# Editing an antibody against ribosome-binding factor A

An arginine projects from a strand of bacterial ribosome-binding factor A, placing a positive charge beside an otherwise hydrophobic stretch. The antibody Fv studied here is modelled across this strand, its neighbours and the flanking helices and loops.

Target sequence: MPSLRLQRVRELLKREIGEVIRREIPVGESGLITVNEVGVSSDLHSATVFIGILGTDQQKKKGFAQLNHHRKRIQGLVGQAVILKYTPTLRFVLDESIAEGNKVLQIIDELEKSGPNNETTPENH

Starting Fv: VH: QVQLVQSGAEVKKPGSSVKVSCKASGGDFEVLILHWVRQAPGQGLEWIGRINAFFDTTNYNQKFKGRATITADKSTSTAYMELSSLRSEDTAVYYCARREIELGRVENYWGQGTLVTVSS VL: QIQLTQSPSSLSASVGDRVTITCSASSSVSSLYWYQQKPGKAPKAWIYYADSLESGVPSRFSGSGSGTDYTLTISSLQPEDFATYYCQQSSSGVFTFGGGTKVEIK

Folding the sequences together gives this model.
Amino acid sequence: MPSLRLQRVRELLKREIGEVIRREIPVGESGLITVNEVGVSSDLHSATVFIGILGTDQQKKKGFAQLNHHRKRIQGLVGQAVILKYTPTLRFVLDESIAEGNKVLQIIDELEKSGPNNETTPENH
Amino acid sequence: QVQLVQSGAEVKKPGSSVKVSCKASGGDFEVLILHWVRQAPGQGLEWIGRINAFFDTTNYNQKFKGRATITADKSTSTAYMELSSLRSEDTAVYYCARREIELGRVENYWGQGTLVTVSS
Amino acid sequence: QIQLTQSPSSLSASVGDRVTITCSASSSVSSLYWYQQKPGKAPKAWIYYADSLESGVPSRFSGSGSGTDYTLTISSLQPEDFATYYCQQSSSGVFTFGGGTKVEIK
């Protein structure tokens, strides 16, 4: 079993990585990017971030592209937001275990909160 | 990089159980998401279930719920699929598979398959 | 759970032909994949997210579709494309495979 310190680091990273991603990659064209869980190596030098992207296949592709484009920036922002002796190097891996049916409703709710001026479509046109 | 090596072929009687192993090497087992898929002779692919070995969480095809049990042993980097109450219709090649979609690459690894024959 | 129906179940075509395989879902899916399997071998991932080719997949392959209707197309069939092709969807951690389409060279 992981130590209490390791468990605390996992939960801290999960929350902070999620917050950074939400700020840097808005919901819409990229779908809803979620941090489902974070696995941290025992030496705390690396972390595997299990992500979900809720939306169409095209939104998932765009979400992955946005994560890749912003990877260094996300890493830096997480390092600023998390007070650890070492900021683990992040690796993002798709996790398809999240129920996607319920998430369509959440995407609609997010679009309603964003207002009509943000033109977001479920299709690539 | 990652190799998946499965246990050998088995011959079983109806009503018994089989436990197929899948040993991962060349990677970090703690981050593995492993799937089990079977293929009866001359038939298509059928998904049995998956495990996230890092968190010990599972999902099953409803057809196999109650008969299939997927587990993992982190200390040996080995996943297991046990199928109980075997019938002749369970005769198939059983595969373990890892599909990783990472930023910048997509990789898919399959074990060599394990033939399970159920006959009286 | 979502059912996937592939058409046709088999086909024969000549080298150079354009081949189209369809995959129809019983309800809308959000993750659609294609696999290639040759006789006696484990399947290989071929297309992910409906239209993105896996590494090493020749550009003559393409995928398209959304919602319930998806296609895999081979623009100019080659002898090495003889295989069975499966569509697969993922929803809430549950996978479903189509019945497969066997492609034979005339």

Numbering is sequential along each chain, not by an antibody scheme. All structures and binding outcomes here are computed, with no affinity measurements behind them.

At the start, that arginine, target R91, pairs with heavy-chain E102 in CDR-H3. Other heavy-chain loops cover the sheet around target F50, while the light chain meets target D57, K60 and K61. Each mutant is made from and compared with the parent, the best design so far.

## Light-chain S30F

Q: What does light-chain S30F do in CDR-L1?

A: Predicted binding is about unchanged, so the parent stays. Serine's hydrogen bonds to target E100 and the D57 backbone give way to phenylalanine resting against target K60. The new packing may offset the lost polar contacts.

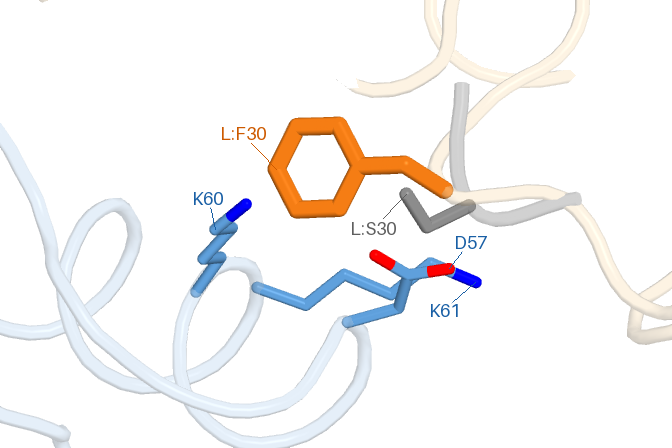
Light-chain S30F near target D57, K60 and K61, with the parent laid onto the mutant's pose, the old side chain gray, the new one orange and target residues blue. Throughout, dashed lines are the polar contacts of just the one model drawn; only those that persist from model to model count as bonds in the text.

## Light-chain G93I

Q: How does adding a side chain in CDR-L3, through light-chain G93I, affect binding?

A: The mutant is predicted to bind more tightly and becomes the parent. Glycine only grazes target E96, S97 and I98, whereas isoleucine packs against target A99, plausibly burying more nonpolar surface. A new salt bridge between heavy-chain E100 and target R91 also appears.

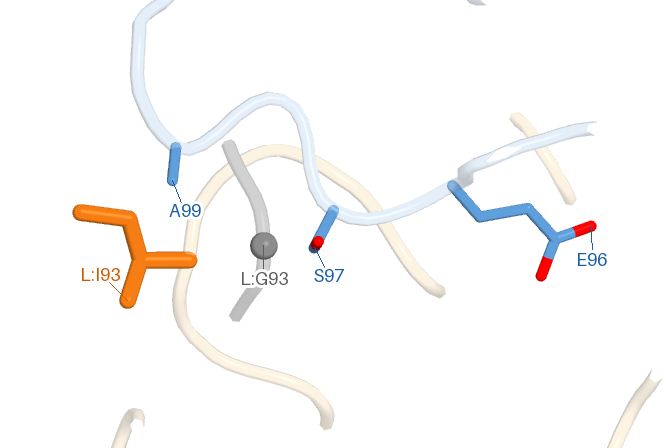
Light-chain G93I beside target E96, S97 and A99.

## Heavy-chain E102Q

Q: What follows when heavy-chain E102Q removes a charge from CDR-H3?

A: Predicted binding holds roughly steady, and the edit is not kept. Glutamate packs and forms a salt bridge with target R91; glutamine makes no lasting contact. The bridge seems dispensable here, perhaps because heavy-chain E100 also pairs with that arginine.

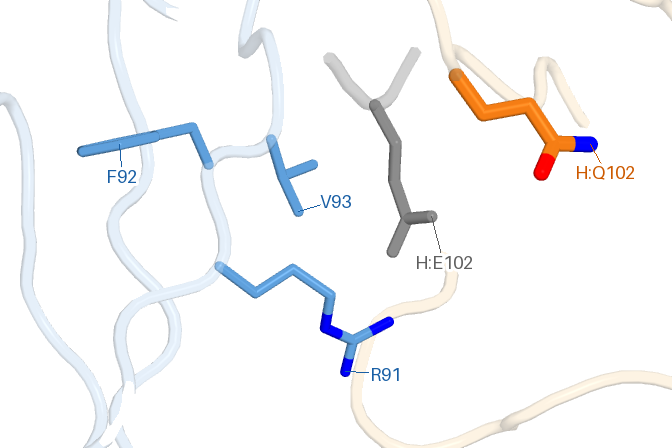
Heavy-chain E102Q with target R91, F92 and V93.

## Heavy-chain V31F

Q: How does CDR-H1 respond to heavy-chain V31F?

A: Predicted binding is far weaker, so valine stays. It lightly brushes target T48 and R91, while the mutant cannot be placed reliably on the target. The ring may be too large for the space against the sheet.

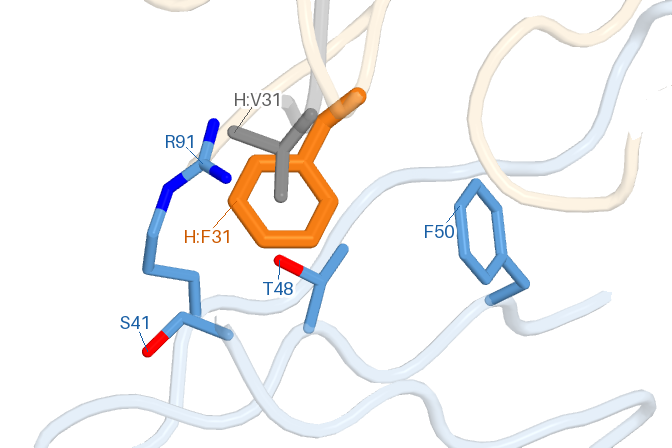
Heavy-chain V31F near target S41, T48, F50 and R91.

## Light-chain S31L

Q: What comes of light-chain S31L in CDR-L1?

A: The edit is predicted to weaken binding greatly and is dropped. Serine hydrogen-bonds to target K60 and, through backbone, to target D57. The mutant has no dependable pose, but a bulky, nonpolar leucine probably fits poorly among these charges.

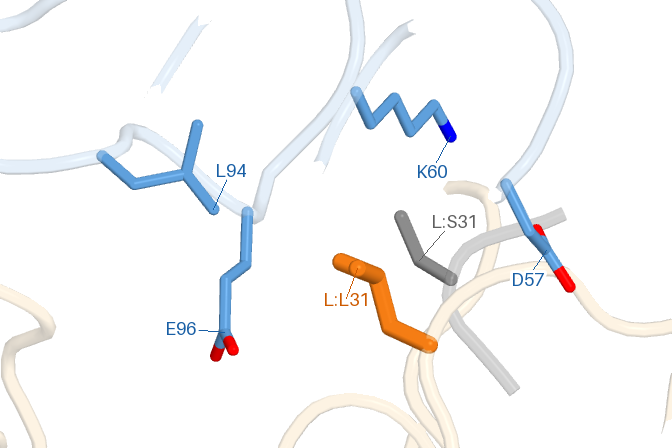
Light-chain S31L with target D57, K60, L94 and E96.

## Heavy-chain F54M

Q: What happens when heavy-chain F54M replaces a ring in CDR-H2?

A: Predicted binding is stronger, making this the new parent. Phenylalanine lies against target G39, whereas methionine reaches target T48 and F50. Its flexible, nonpolar chain may follow the sheet's surface more closely than a rigid ring can.

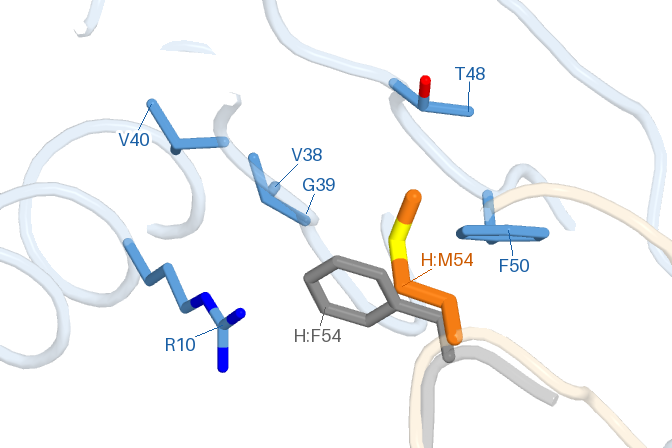
Heavy-chain F54M among target residues including G39, T48 and F50.

## Light-chain D51H

Q: How does light-chain D51H fare in CDR-L2?

A: This mutant is predicted to bind more weakly and is set aside. Aspartate hydrogen-bonds to target Q58 and forms a salt bridge with target K61; histidine sustains neither. A negative charge appears to suit this part of the helix.

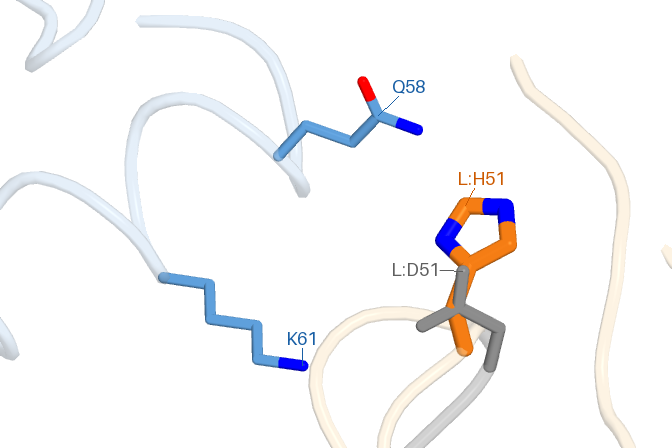
Light-chain D51H beside target Q58 and K61.

## Heavy-chain N52D

Q: What is the effect of turning a CDR-H2 amide into an acid with heavy-chain N52D?

A: Predicted binding becomes much weaker, and the parent stands. Asparagine packs against target F50, while aspartate yields no trustworthy pose. A charge may be costly beside that ring and the nearby target D95.

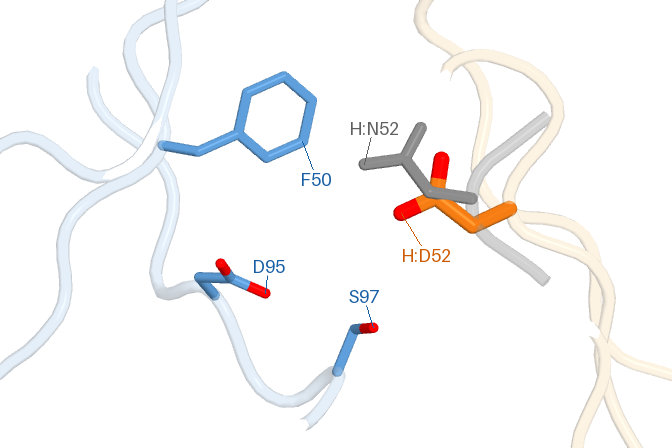
Heavy-chain N52D near target F50, D95 and S97.

## Heavy-chain N52S

Q: What about heavy-chain N52S, which is small and neutral?

A: It too is predicted to bind far more weakly, so asparagine remains. Again the mutant's placement is uncertain. Charge cannot explain both results, which suggests that asparagine's particular shape and neutral amide matter against target F50.

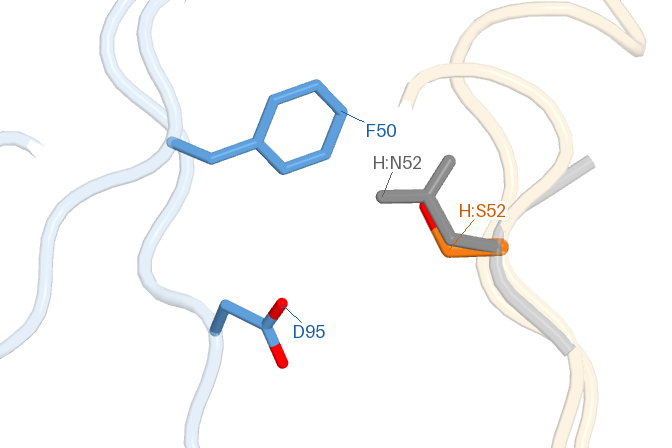
Heavy-chain N52S laid onto the parent's pose, with target F50 and D95.

## Heavy-chain I33N

Q: What does a polar side chain do in CDR-H1 with heavy-chain I33N?

A: It is predicted to weaken binding and is not carried forward. Isoleucine rests on target F50 and D95, but asparagine only skims F50. Heavy-chain R50 also loses its salt bridge to target D95. Reduced nonpolar packing is a likely cause.

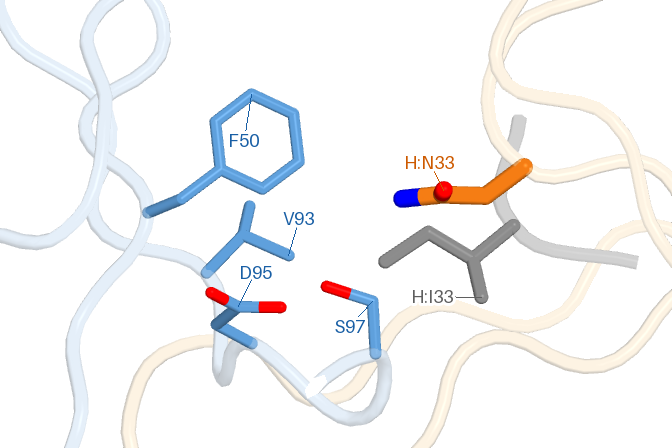
Heavy-chain I33N with target F50, V93, D95 and S97.

## Heavy-chain E100Y

Q: What results when heavy-chain E100Y trades an acid for a ring in CDR-H3?

A: Predicted binding is far stronger, and this mutant becomes the parent. Both residues pack against target V93, but the salt bridge to target R91 becomes a hydrogen bond. Heavy-chain E30 now pairs with that arginine, and heavy-chain L103 gains a backbone hydrogen bond with target F92. An uncharged residue may be easier to bury beside the target's valine.

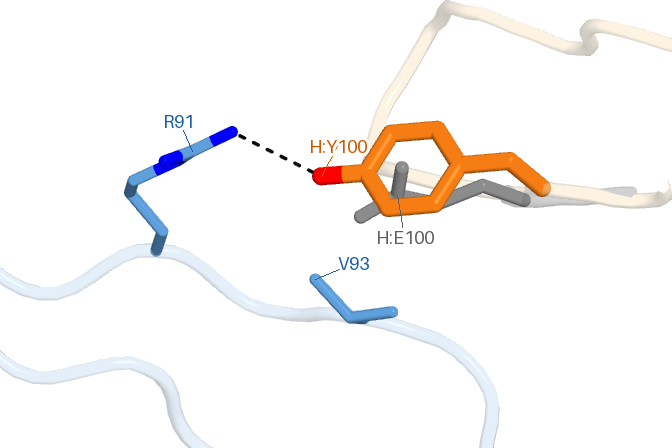
Heavy-chain E100Y beside target R91 and V93.

## Light-chain S92W

Q: How does light-chain S92W play out in CDR-L3?

A: The mutant is predicted to bind more weakly, so serine stays. Serine scarcely reaches target A99, while tryptophan packs against target G101 and L105. Heavy-chain Y100 loses its hydrogen bond to target R91, but other contacts are gained, leaving the result without a clear explanation.

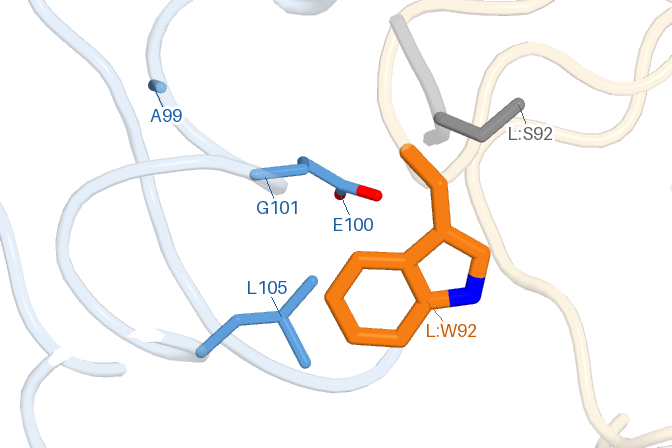
Light-chain S92W near target A99, E100, G101 and L105.

## Heavy-chain R99K

Q: What does heavy-chain R99K, an exchange of positive residues in CDR-H3, do?

A: It leaves predicted binding about the same, and the parent is retained. Both side chains form a salt bridge with target E96, suggesting that charge matters more than exact shape here.

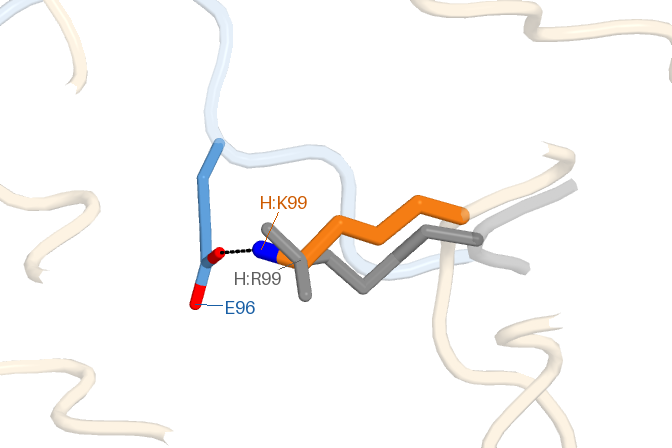
Heavy-chain R99K with target E96.

## Light-chain S30L

Q: Back in CDR-L1, how does light-chain S30L fare?

A: Predicted binding is weaker, and the edit is dropped. Serine hydrogen-bonds to target K60 and E100; leucine has only a backbone bond to K60, and light-chain S31 loses its bond to target D57. Leucine may lack the compensating packing that phenylalanine shows here, though in an earlier parent.

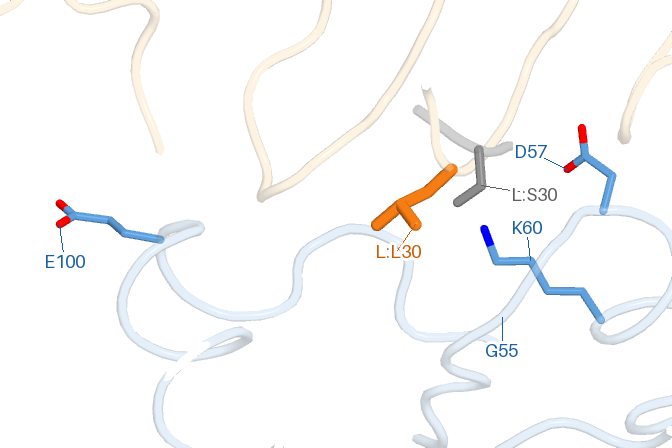
Light-chain S30L near target G55, D57, K60 and E100.

## Heavy-chain L103G

Q: What happens when heavy-chain L103G removes a CDR-H3 side chain?

A: Predicted binding is about level, and leucine is kept. Leucine packs against target F64, L67, N68 and F92 and bonds to the F92 backbone, whereas glycine hardly meets this patch. The contacts do not explain why the loss is tolerated.

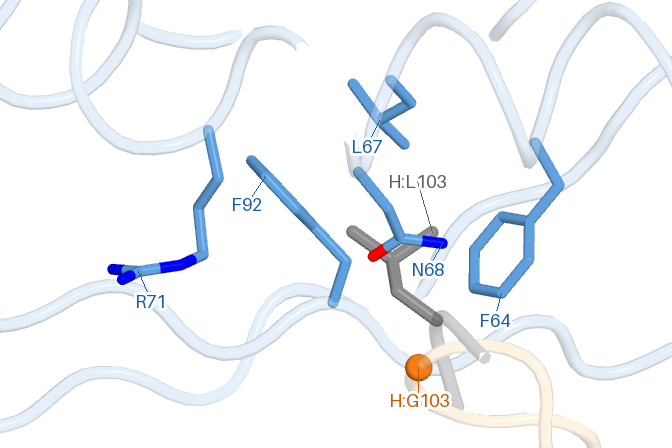
Heavy-chain L103G with target F64, L67, N68, R71 and F92.

## Heavy-chain Y100V

Q: How does shrinking a CDR-H3 residue with heavy-chain Y100V affect binding?

A: The mutant is predicted to bind about as tightly as the parent, which stays. Valine loses tyrosine's hydrogen bond to target R91 and only grazes target V93. The earlier gain therefore probably owes more to removing glutamate than to tyrosine's own contacts.

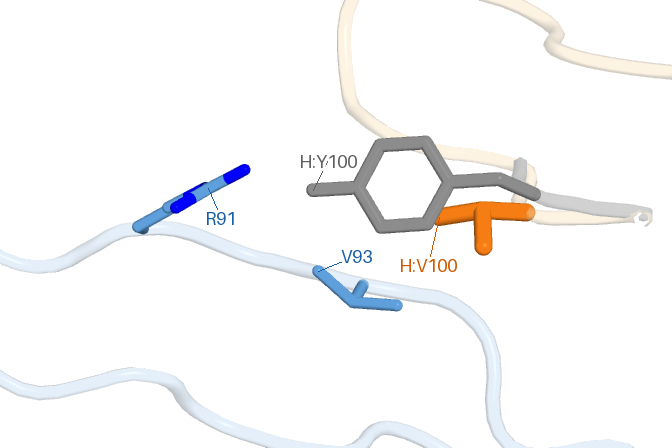
Heavy-chain Y100V beside target R91 and V93.

## Heavy-chain V31K

Q: What does heavy-chain V31K do in CDR-H1?

A: It is predicted to weaken binding sharply and is not kept. In this parent, valine sits against target T48 and F50; lysine merely brushes target R91. Like charges may repel, but the phenylalanine result suggests a broader need for a compact side chain.

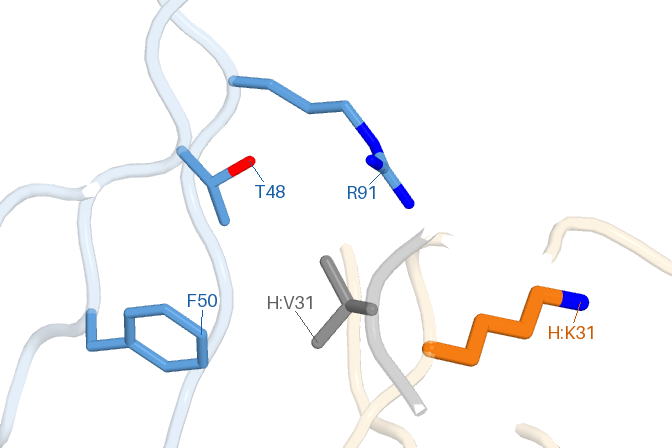
Heavy-chain V31K near target T48, F50 and R91.

## Heavy-chain F54M/E100Y with light-chain G93I

The best design overall combines these edits and is predicted to bind far more tightly than the start, with a confidently modelled interface.

Final Fv: VH: QVQLVQSGAEVKKPGSSVKVSCKASGGDFEVLILHWVRQAPGQGLEWIGRINAMFDTTNYNQKFKGRATITADKSTSTAYMELSSLRSEDTAVYYCARRYIELGRVENYWGQGTLVTVSS VL: QIQLTQSPSSLSASVGDRVTITCSASSSVSSLYWYQQKPGKAPKAWIYYADSLESGVPSRFSGSGSGTDYTLTISSLQPEDFATYYCQQSSSIVFTFGGGTKVEIK

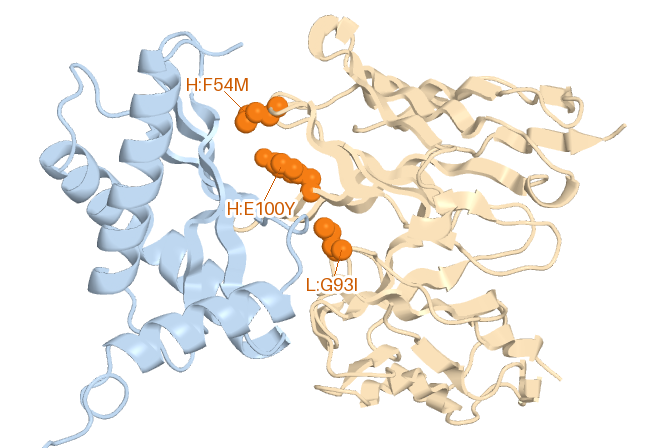
The whole final complex, with the target pale blue, the binder pale orange and side chains that differ from the start as orange spheres.

## What this target wants from a binder

Over target T48 and F50, the predictions favor closely fitting, uncharged heavy-chain residues: compact V31, hydrophobic I33, the amide of N52 and flexible M54. Beside target R91 and V93, they favor an uncharged heavy-chain position 100, with tyrosine and valine performing alike. At heavy-chain position 99, either arginine or lysine can pair with target E96.

On the light chain, they favor small polar residues at positions 30 and 31 near target D57 and K60, an acid at 51 facing target K61, and isoleucine over glycine at 93.

The predictions argue against a bulky or positive residue at heavy-chain 31, asparagine at 33, and aspartate or serine at 52. On the light chain, they disfavor leucine at 30 or 31, histidine at 51 and tryptophan at 92. Contacts alone are an uncertain guide: heavy-chain E102 and L103 look important, yet each can be replaced with little change in predicted binding.